Mutating an antibody Fv against a Streptomyces peptidoglycan-binding protein

A tryptophan on a helix, approached by both antibody chains, was the landmark of this site on a peptidoglycan-binding protein from an unclassified Streptomyces. Nothing was measured experimentally: all structures and binding effects were computational predictions.

Target sequence: MLRQGDSGPAVVELQQRLAQLSLYRGRADGRYDGDVADAVRTFQSWTGVDSDPPGVYGAPTRRALESMTRQP

Starting antibody: VH: EVQLQQSGAELARPGASVKLSCKASGYTFTNSYMQWVKQRPGQGLEWIGAIYPLTGTARYIQNFKGKATLTADKSSSTAYMQLSSLASEDSAVYYCARDAPLNLASGLDYWGQGTSVTVSS VL: DIVMTQSPASLSMAIGEKVTIRCITSTDVRFILNWYQQKPGEPPKLLISEAYKLQPGVPSRFSSSGYGTDFVFTIENMLSEDVADYYCLQMFDLPMTFGGGTKLEIK

In silico complex, binder last:
Amino acid sequence: MLRQGDSGPAVVELQQRLAQLSLYRGRADGRYDGDVADAVRTFQSWTGVDSDPPGVYGAPTRRALESMTRQP
Amino acid sequence: EVQLQQSGAELARPGASVKLSCKASGYTFTNSYMQWVKQRPGQGLEWIGAIYPLTGTARYIQNFKGKATLTADKSSSTAYMQLSSLASEDSAVYYCARDAPLNLASGLDYWGQGTSVTVSS
Amino acid sequence: DIVMTQSPASLSMAIGEKVTIRCITSTDVRFILNWYQQKPGEPPKLLISEAYKLQPGVPSRFSSSGYGTDFVFTIENMLSEDVADYYCLQMFDLPMTFGGGTKLEIK
């Protein structure tokens, strides 16, 4: 589970996957900032994922995102 | 070339149902949401809902829950919208439109030509 | 629902003049705002995506700027072919919502 304030390689992968969908335009710098959280929220809204908190990247959101993107 | 070919005009009586079609070609149908938009004569644009053809998952604006039903046939690359319990306010042109391929929420880059639905007593 | 306040509702401009249309959103939509042109009897046409990205084949006299809640669409050097209705659209959150439109005419 990743959320605003987190950092590391898992956040880099998240940023790269969100960029594939044109939801994230920043650098894949491994920092889960407000732009990453907003992009995750938009993704959840469109895909109907409601079992994670808005803007929080848990397992349900990750499963949906990975099904729609390619491993970077 | 991307094309969205919509079915022909519909004339219906109040209380009836119609099923509109939108046949996609020139791209991978399952990679993009298909959107449906209503435009009453002389009026602006109103989003109805969207369907993700790969999964069949549909989302609707509240006003169209129970009014519109979105489906997709992957084998024919065709999206459908059924409108039920037709009333005069349902008289409009209905458009299908897609998201850009391999994108989400980045714009409706291709639109069908529209299907006119007229509900008359 | 995100409310889109588009202004003006109608606008008459002479050939060669600059057209300015504004779109104000009730909440932050980041860069996820689009601009469409619709001519009579035709479907809407996407001109600008993601607040500033000009679509292929769209003349450079069209542009847009903004982020968050305040967006501006501009046509430099109005031409007769620019007579149309114009709409902004946010796709940041569902339901996606359109602005009320701007009818652009020649003076």
């Amino acid at each position: 589970m990743l959320r605003q304030g987190d950092s590391g390689p898992a956040v880099v992968e998240l940023q790269q996957r969100l960029a594939q969908l044109s939801l994230y335009r920043g650098r894949a710098d491994g920092r889960y900032d407000g732009d990453v959280a907003d992009a995750v929220r938009t993704f959840q809204s469109w895909t109907g994922v409601d079992s994670d908190p808005p803007g929080v990247y848990g397992a349900p959101t990750r499963r949906a995102l990975e099904s729609m993107t390619r491993q970077p | 070339e991307v094309q969205l070919q919509q079915s022909g005009a519909e004339l219906a009586r109040p209380g009836a149902s119609v099923k509109l079609s939108c046949k996609a070609s020139g791209y991978t149908f399952t990679n993009s949401y298909m959107q449906w938009v209503k435009q009453r004569p002389g009026q602006g644009l109103e989003w109805i809902g969207a369907i993700y053809p790969l999964t069949g998952t549909a989302r609707y604006i509240q006003n169209f829950k129970g009014k519109a039903t979105l489906t997709a046939d992957k084998s024919s690359s065709t999206a459908y919208m059924q409108l039920s319990s037709l009333a005069s306010e349902d008289s409009a042109v209905y458009y299908c439109a897609r998201d850009a391929p391999l994108n989400l929420a980045s714009g409706l880059d291709y639109w069908g030509q529209g299907t006119s639905v007229t509900v008359s007593s | 629902d995100i409310v889109m306040t588009q202004s003006p509702a109608s606008l008459s401009m002479a050939i060669g003049e600059k057209v300015t249309i504004r779109c104000i959103t009730s909440t932050d939509v980041r860069f996820i705002l689009n601009w469409y042109q619709q001519k009579p009897g035709e479907p809407p046409k996407l001109l600008i995506s993601e607040a500033y990205k000009l679509q292929p084949g769209v003349p450079s006299r069209f542009s847009s700027s903004g982020y968050g809640t305040d967006f501006v669409f501009t046509i430099e050097n109005m031409l007769s072919e620019d007579v149309a209705d114009y709409y902004c659209l946010q796709m940041f959150d569902l339901p996606m919502t359109f602005g009320g439109g701007t009818k652009l005419e020649i003076k």

Binder residues carry the prefix HC (heavy chain) or LC (light chain), and unprefixed residues are the target's. Numbering is sequential along each chain and follows no antibody scheme.

At the start, Trp46 lay among HC Tyr33, HC Gln35, HC Leu104 and the CDR-L3 loop. CDR-H3 ran along Leu21 to Leu23, CDR-L1 and CDR-L2 met Arg25, and CDR-H2 reached Ser45 and Met68. Each mutant was built from, and compared with, the best design so far, called the incumbent.

1. LC p.Leu94Pro, in CDR-L3, was predicted to destabilize the complex and was dropped. The leucine had rested against Trp46 while its backbone hydrogen-bonded to Ser45. Proline lacks an amide hydrogen and restricts the backbone, so it may have disturbed that arrangement, although the mutant could not be placed reliably enough to tell.

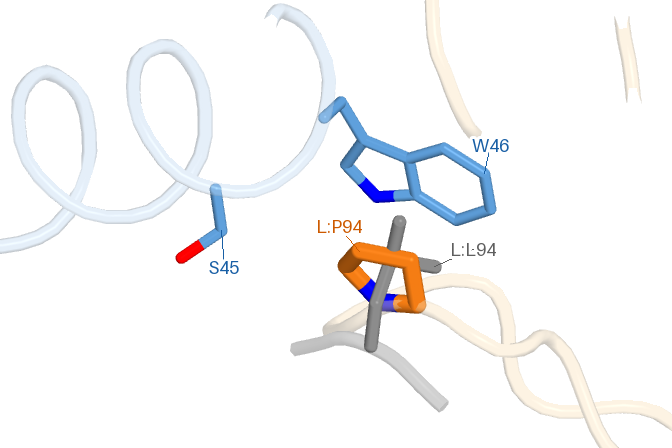
LC p.Leu94Pro beside Ser45 and Trp46, with the old side chain in gray, the new one in orange and target residues in blue. Throughout, dashed lines are the polar contacts of just the one model drawn; some don't hold up in repeat predictions, and the text doesn't count them.

2. With HC p.Asn103Pro, in CDR-H3, computed binding went down sharply, and the incumbent stayed. The asparagine had hydrogen-bonded to Ser22. No dependable binding geometry emerged for the mutant; plausibly, proline both removed a polar partner and strained the loop.

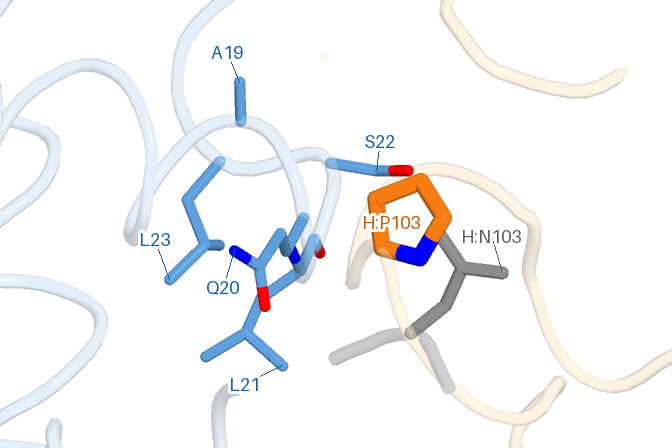
HC p.Asn103Pro laid onto the earlier design's pose, with target residues Ala19 to Leu23.

3. HC p.Leu102Glu, also in CDR-H3, was predicted to bind better and became the incumbent. Leucine and glutamate alike only grazed Gln20 and Leu21, so the contacts did not explain the gain. A polar side chain may simply have suited this lightly engaged position.

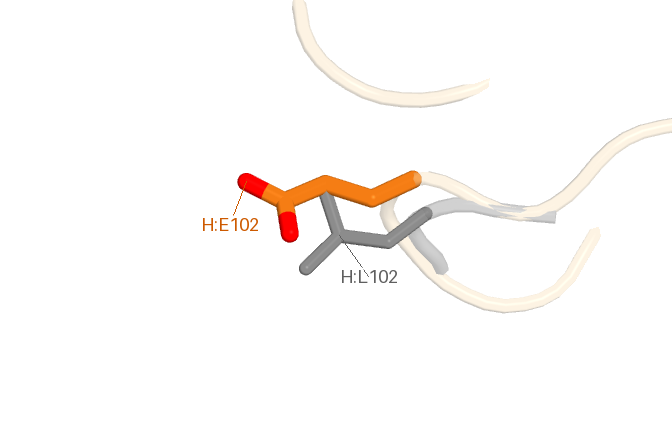
HC p.Leu102Glu, with no target residue near enough to be drawn.

4. HC p.Leu104Asp was strongly disfavored by the calculation and was discarded. This CDR-H3 leucine had paired its backbone with that of Leu21 and nestled among Leu21, Leu23, Phe43 and Trp46. The mutant's placement was uncertain, but burying a carboxylate in so hydrophobic a pocket would probably have been costly.

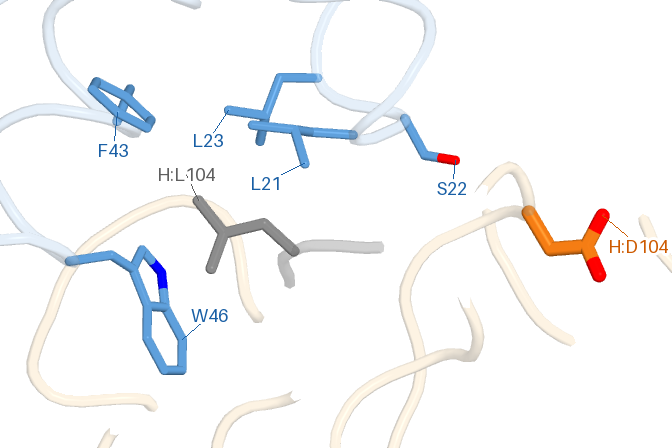
HC p.Leu104Asp laid onto the earlier design's pose, with target Leu21, Ser22, Leu23, Phe43 and Trp46.

5. LC p.Met91Ile, in CDR-L3, was predicted to be very harmful and was not kept. Methionine had lain against Trp46 and hydrogen-bonded to it through the backbone. Isoleucine is also hydrophobic, but it branches near the main chain and may have fitted less readily than flexible methionine. There was no trustworthy pose to check this against.

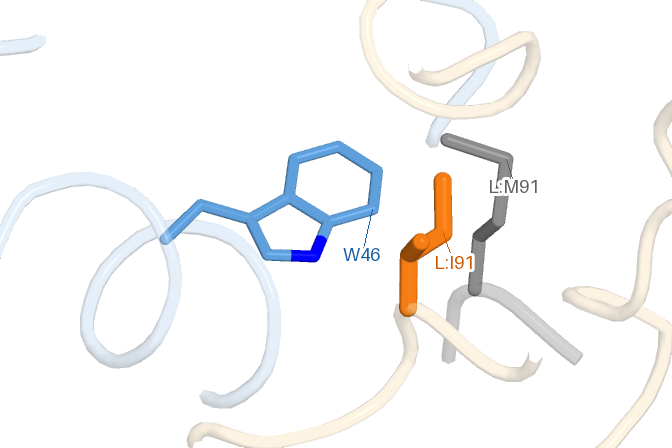
LC p.Met91Ile next to target Trp46.

6. Computed binding went down with HC p.Gln35Arg, in CDR-H1, and glutamine was retained. It had packed against Trp46, whereas arginine hydrogen-bonded to that residue's backbone in a shifted pose. HC Tyr33 left Trp46 for Thr47 and Met68, and HC Arg59 moved its hydrogen bond from the backbone of Ser45 to that of Thr47. The longer side chain apparently displaced its neighbors.

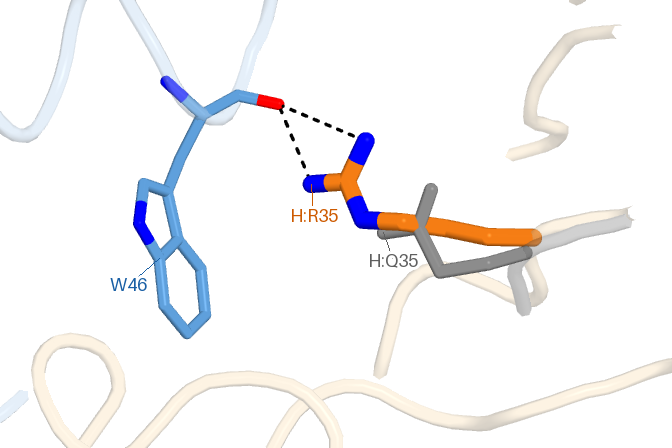
HC p.Gln35Arg and target Trp46, with the old binder laid onto the new pose.

7. LC p.Asp93Glu, in CDR-L3, was predicted to stabilize the complex and was carried forward. In the incumbent, aspartate had hydrogen-bonded to Ser45 but no longer showed the salt bridge to Arg41 seen in the starting design. Glutamate formed that bridge in place of the hydrogen bond, perhaps because its extra methylene made Arg41 easier to reach.

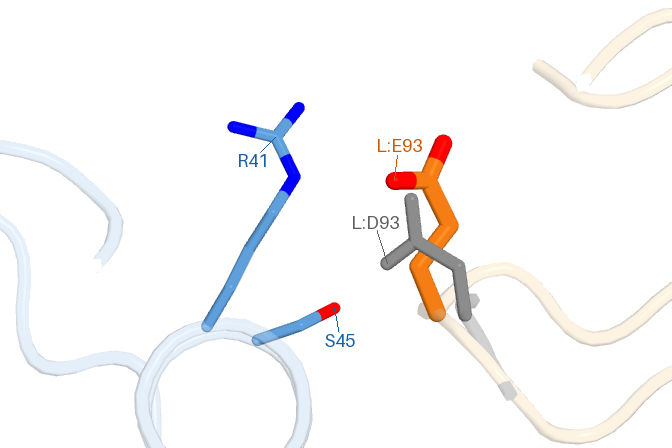
LC p.Asp93Glu with target Arg41 and Ser45.

8. The CDR-L3 double mutant LC p.Phe92Tyr and LC p.Leu94Ser was predicted to bind much worse and was set aside. Both positions kept their backbone hydrogen bonds, to Thr42 and Ser45 respectively. Serine still touched Trp46 but lost leucine's packing against Ser45, while HC Tyr33, HC Gln35 and HC Ala105 lost theirs against Trp46. The enclosure of the tryptophan seemed to loosen, though neither mutation could be blamed alone.

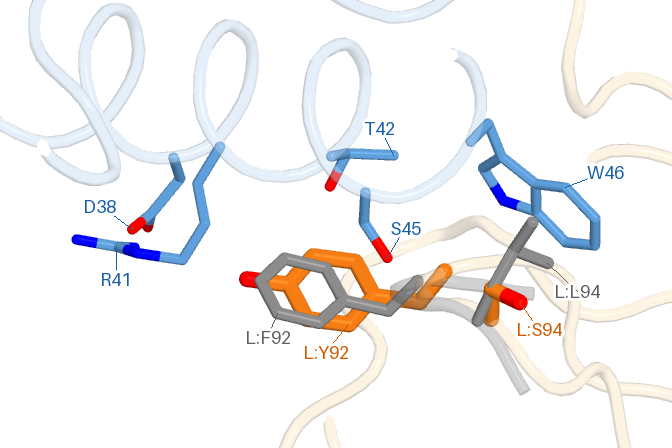
LC p.Phe92Tyr and LC p.Leu94Ser with target Asp38, Arg41, Thr42, Ser45 and Trp46.

9. HC p.Asp99Thr and HC p.Pro101Ile, made together in CDR-H3, were favored by the calculation, and both entered the incumbent. Threonine gave up aspartate's marginal contact with Trp46, while isoleucine reached Met68 from a position where proline had made no lasting contact. HC Glu102 exchanged a salt bridge to Arg70 for a backbone hydrogen bond to Ser22, and LC Arg30 gained a bridge to Asp35, although HC Leu104 and HC Ala105 slipped off Trp46. The new hydrophobic contact was a plausible contributor, but its effect was not isolated.

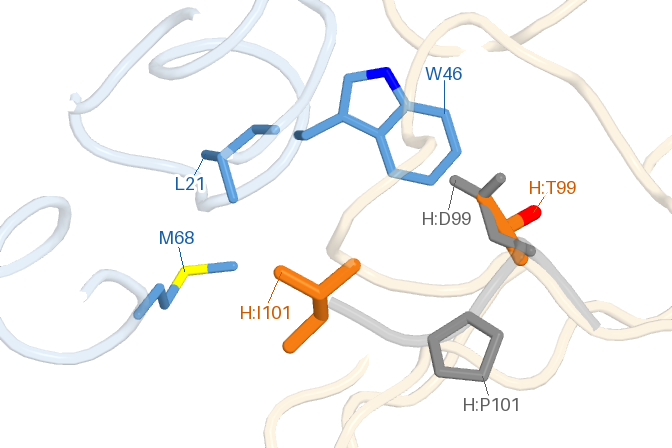
HC p.Asp99Thr and HC p.Pro101Ile with target Leu21, Trp46 and Met68, the old binder laid onto the new pose.

10. HC p.Ile101Pro and HC p.Glu102Leu, which restored the starting residues, were predicted to be harmful and were rejected. Proline lost the packing against Met68, and leucine merely brushed Gln20, Leu21 and Met68, without glutamate's backbone bond to Ser22. The bridge from LC Arg30 to Asp35 also disappeared. This agreed with mutants 3 and 9 without separating the two positions.

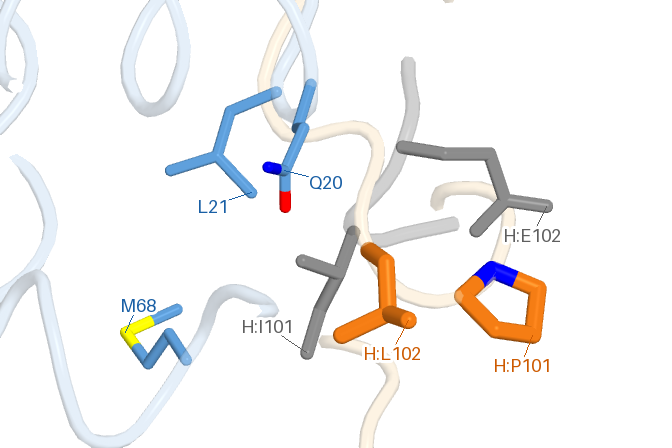
HC p.Ile101Pro and HC p.Glu102Leu with target Gln20, Leu21 and Met68.

11. With LC p.Phe31Trp in CDR-L1 and LC p.Glu50Asp in CDR-L2, computed binding went up, and both were adopted. Phenylalanine had contacted Leu23 and Arg25; tryptophan lay against Arg25 alone. Aspartate kept glutamate's salt bridge to Arg25 and also packed against it. Elsewhere, HC Leu104 regained Trp46, and LC Arg30 traded its hydrogen bond to the Leu23 backbone for a bridge to Asp38. A broad ring and a short acid may jointly have suited the flat, charged end of Arg25.

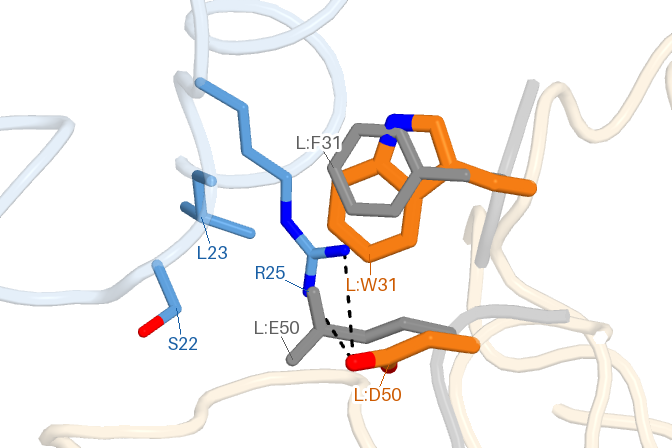
LC p.Phe31Trp and LC p.Glu50Asp with target Ser22, Leu23 and Arg25.

12. HC p.Thr57Val, in CDR-H2, was predicted to be harmless but no real help, so the incumbent stood. Threonine had only skimmed Thr47, and the similarly sized valine made no persistent contact. The hydroxyl seemed to matter little at this edge of the interface.

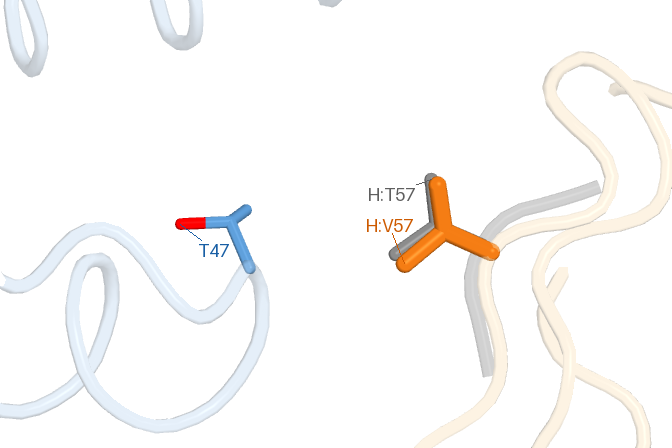
HC p.Thr57Val near target Thr47.

13. LC p.Leu94Gly was predicted to destabilize the complex greatly, and leucine stayed. Glycine preserved the backbone hydrogen bond to Ser45 but had no side chain to lay against Ser45 and Trp46. HC Leu104 also lost Leu23, and LC Arg30 its bridge to Asp38. This single mutation suggested that the position needed nonpolar bulk as well as its backbone bond.

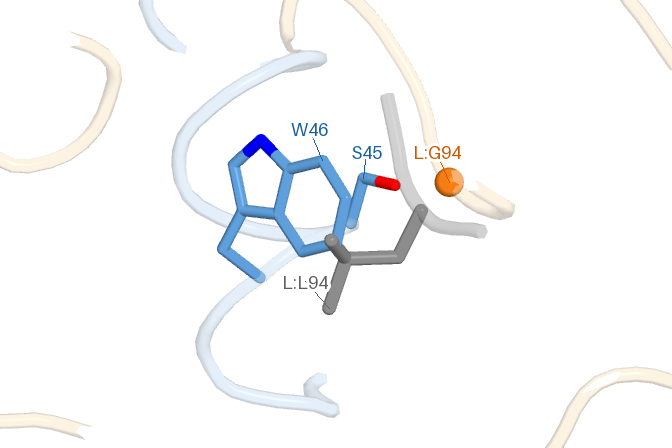
LC p.Leu94Gly with target Ser45 and Trp46.

14. The CDR-H1 mutant HC p.Tyr33Ser was predicted to bind far worse and was abandoned. Serine still hydrogen-bonded to the Trp46 backbone, but the ring's packing was gone and the binder shifted. HC Tyr52 moved from Met68 to Ser45, Thr47 and Gly48, HC Gln35 lost Trp46, and HC Arg59 lost its bond to Ser45. The aromatic ring had probably helped hold the heavy chain in register.

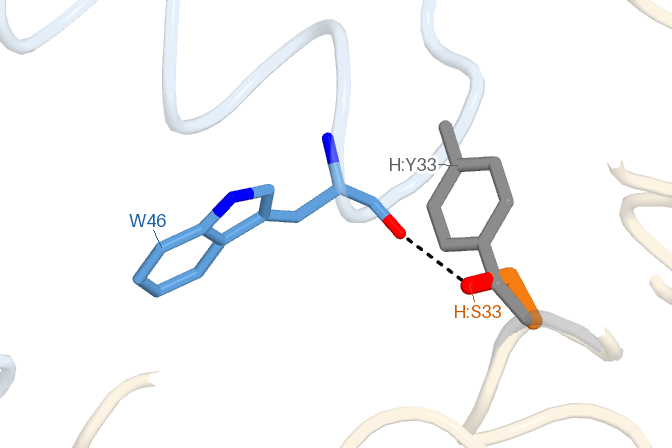
HC p.Tyr33Ser and target Trp46, with the old binder laid onto the new pose.

15. LC p.Glu93Leu was predicted to be helpful and joined the incumbent. By this stage the glutamate had lost its salt bridge and made only glancing contact with Arg41 and Ser45. Leucine packed against Arg41, whose long stem offers nonpolar surface. Taken with mutant 7, this suggested that engaging Arg41 mattered more than carrying a negative charge.

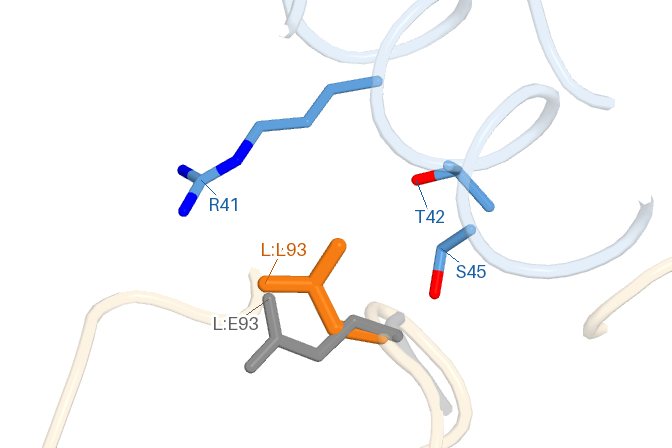
LC p.Glu93Leu with target Arg41, Thr42 and Ser45.

16. HC p.Arg59Gln, in CDR-H2, left computed binding about level and was not adopted. Arginine had hydrogen-bonded to the Ser45 backbone and rested on Gly48, while glutamine hovered at the limit of contact with Ser45 to Gly48. Those arginine contacts apparently added little net benefit.

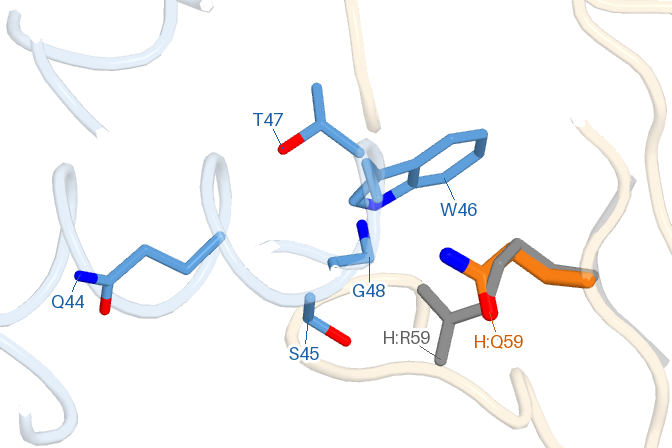
HC p.Arg59Gln with target residues Gln44 to Gly48.

17. LC p.Phe92Met combined with LC p.Leu94Ser was heavily disfavored by the calculation, and neither was kept. The backbone bonds to Thr42 and Ser45 survived, but methionine lost phenylalanine's packing against Asp38, and serine lost leucine's against Ser45 and Trp46. HC Gln35 left Trp46, while LC Trp31 picked up Leu23. Mutants 8 and 13 made the missing leucine a likely cause, without clearing the methionine.

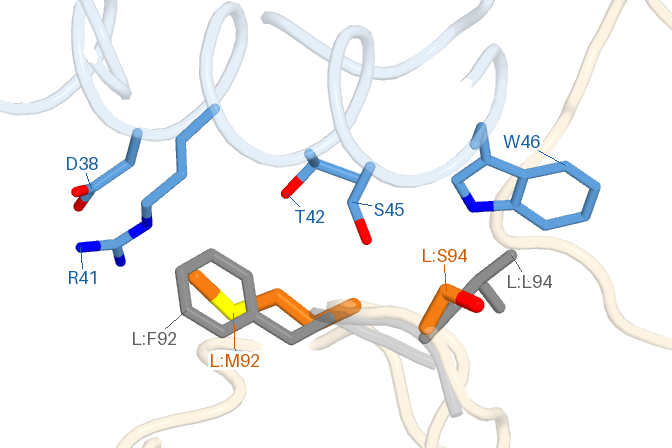
LC p.Phe92Met and LC p.Leu94Ser with target Asp38, Arg41, Thr42, Ser45 and Trp46.

18. HC p.Tyr52Phe, in CDR-H2, was predicted to bind about as well as the incumbent, which remained in place. Either ring lay against Met68, and HC Leu104 gained packing against Leu21 in the mutant. The tyrosine hydroxyl appeared dispensable.

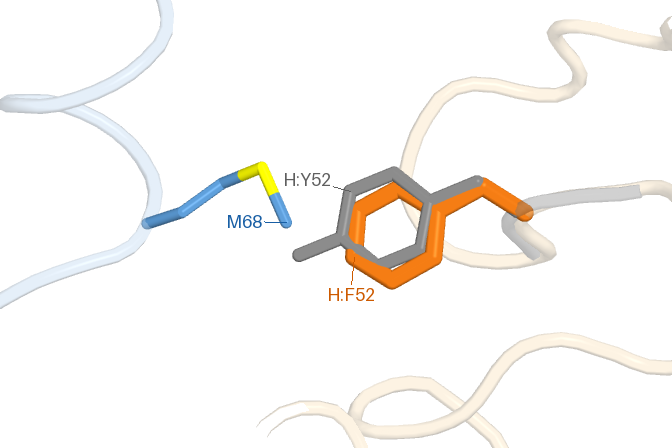
HC p.Tyr52Phe beside target Met68.

The best design overall was mutant 15, which had a confidently modelled interface and was predicted to bind far better than the starting antibody. Relative to the start, it carried HC p.Asp99Thr, HC p.Pro101Ile, HC p.Leu102Glu, LC p.Phe31Trp, LC p.Glu50Asp and LC p.Asp93Leu.

Final sequence: VH: EVQLQQSGAELARPGASVKLSCKASGYTFTNSYMQWVKQRPGQGLEWIGAIYPLTGTARYIQNFKGKATLTADKSSSTAYMQLSSLASEDSAVYYCARTAIENLASGLDYWGQGTSVTVSS VL: DIVMTQSPASLSMAIGEKVTIRCITSTDVRWILNWYQQKPGEPPKLLISDAYKLQPGVPSRFSSSGYGTDFVFTIENMLSEDVADYYCLQMFLLPMTFGGGTKLEIK

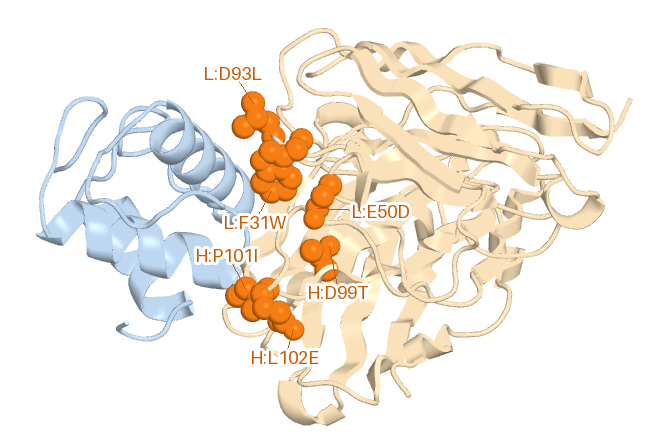
The whole final complex, with the target in pale blue, the binder in pale orange and side chains that differ from the start as orange spheres.

Above all, the predictions favored a close-fitting enclosure of Trp46: an aromatic ring at HC Tyr33, a neutral side chain of moderate size at HC Gln35, flexible LC Met91, and hydrophobic bulk at LC Leu94 and HC Leu104. Hydrogen bonds from the CDR-L3 backbone to Thr42, Ser45 and Trp46, and from HC Asn103 to Ser22, accompanied this packing.

The predicted gains came around that core. The calculation preferred leucine at LC position 93 against Arg41 and glutamate at HC position 102. It also favored two pairs whose members' contributions were not separated: LC Trp31 with LC Asp50 around Arg25, and HC Thr99 with HC Ile101, the latter lying on Leu21 and Met68. HC positions 52, 57 and 59 tolerated the substitutions tried.

The changes to avoid, by these predictions, were proline at the hydrogen-bonding HC position 103 or LC position 94, charge in the hydrophobic pocket of HC Leu104, arginine at HC position 35, and beta-branched isoleucine at LC position 91. Small side chains in place of HC Tyr33 or LC Leu94 were also disfavored, even when their hydrogen bonds survived.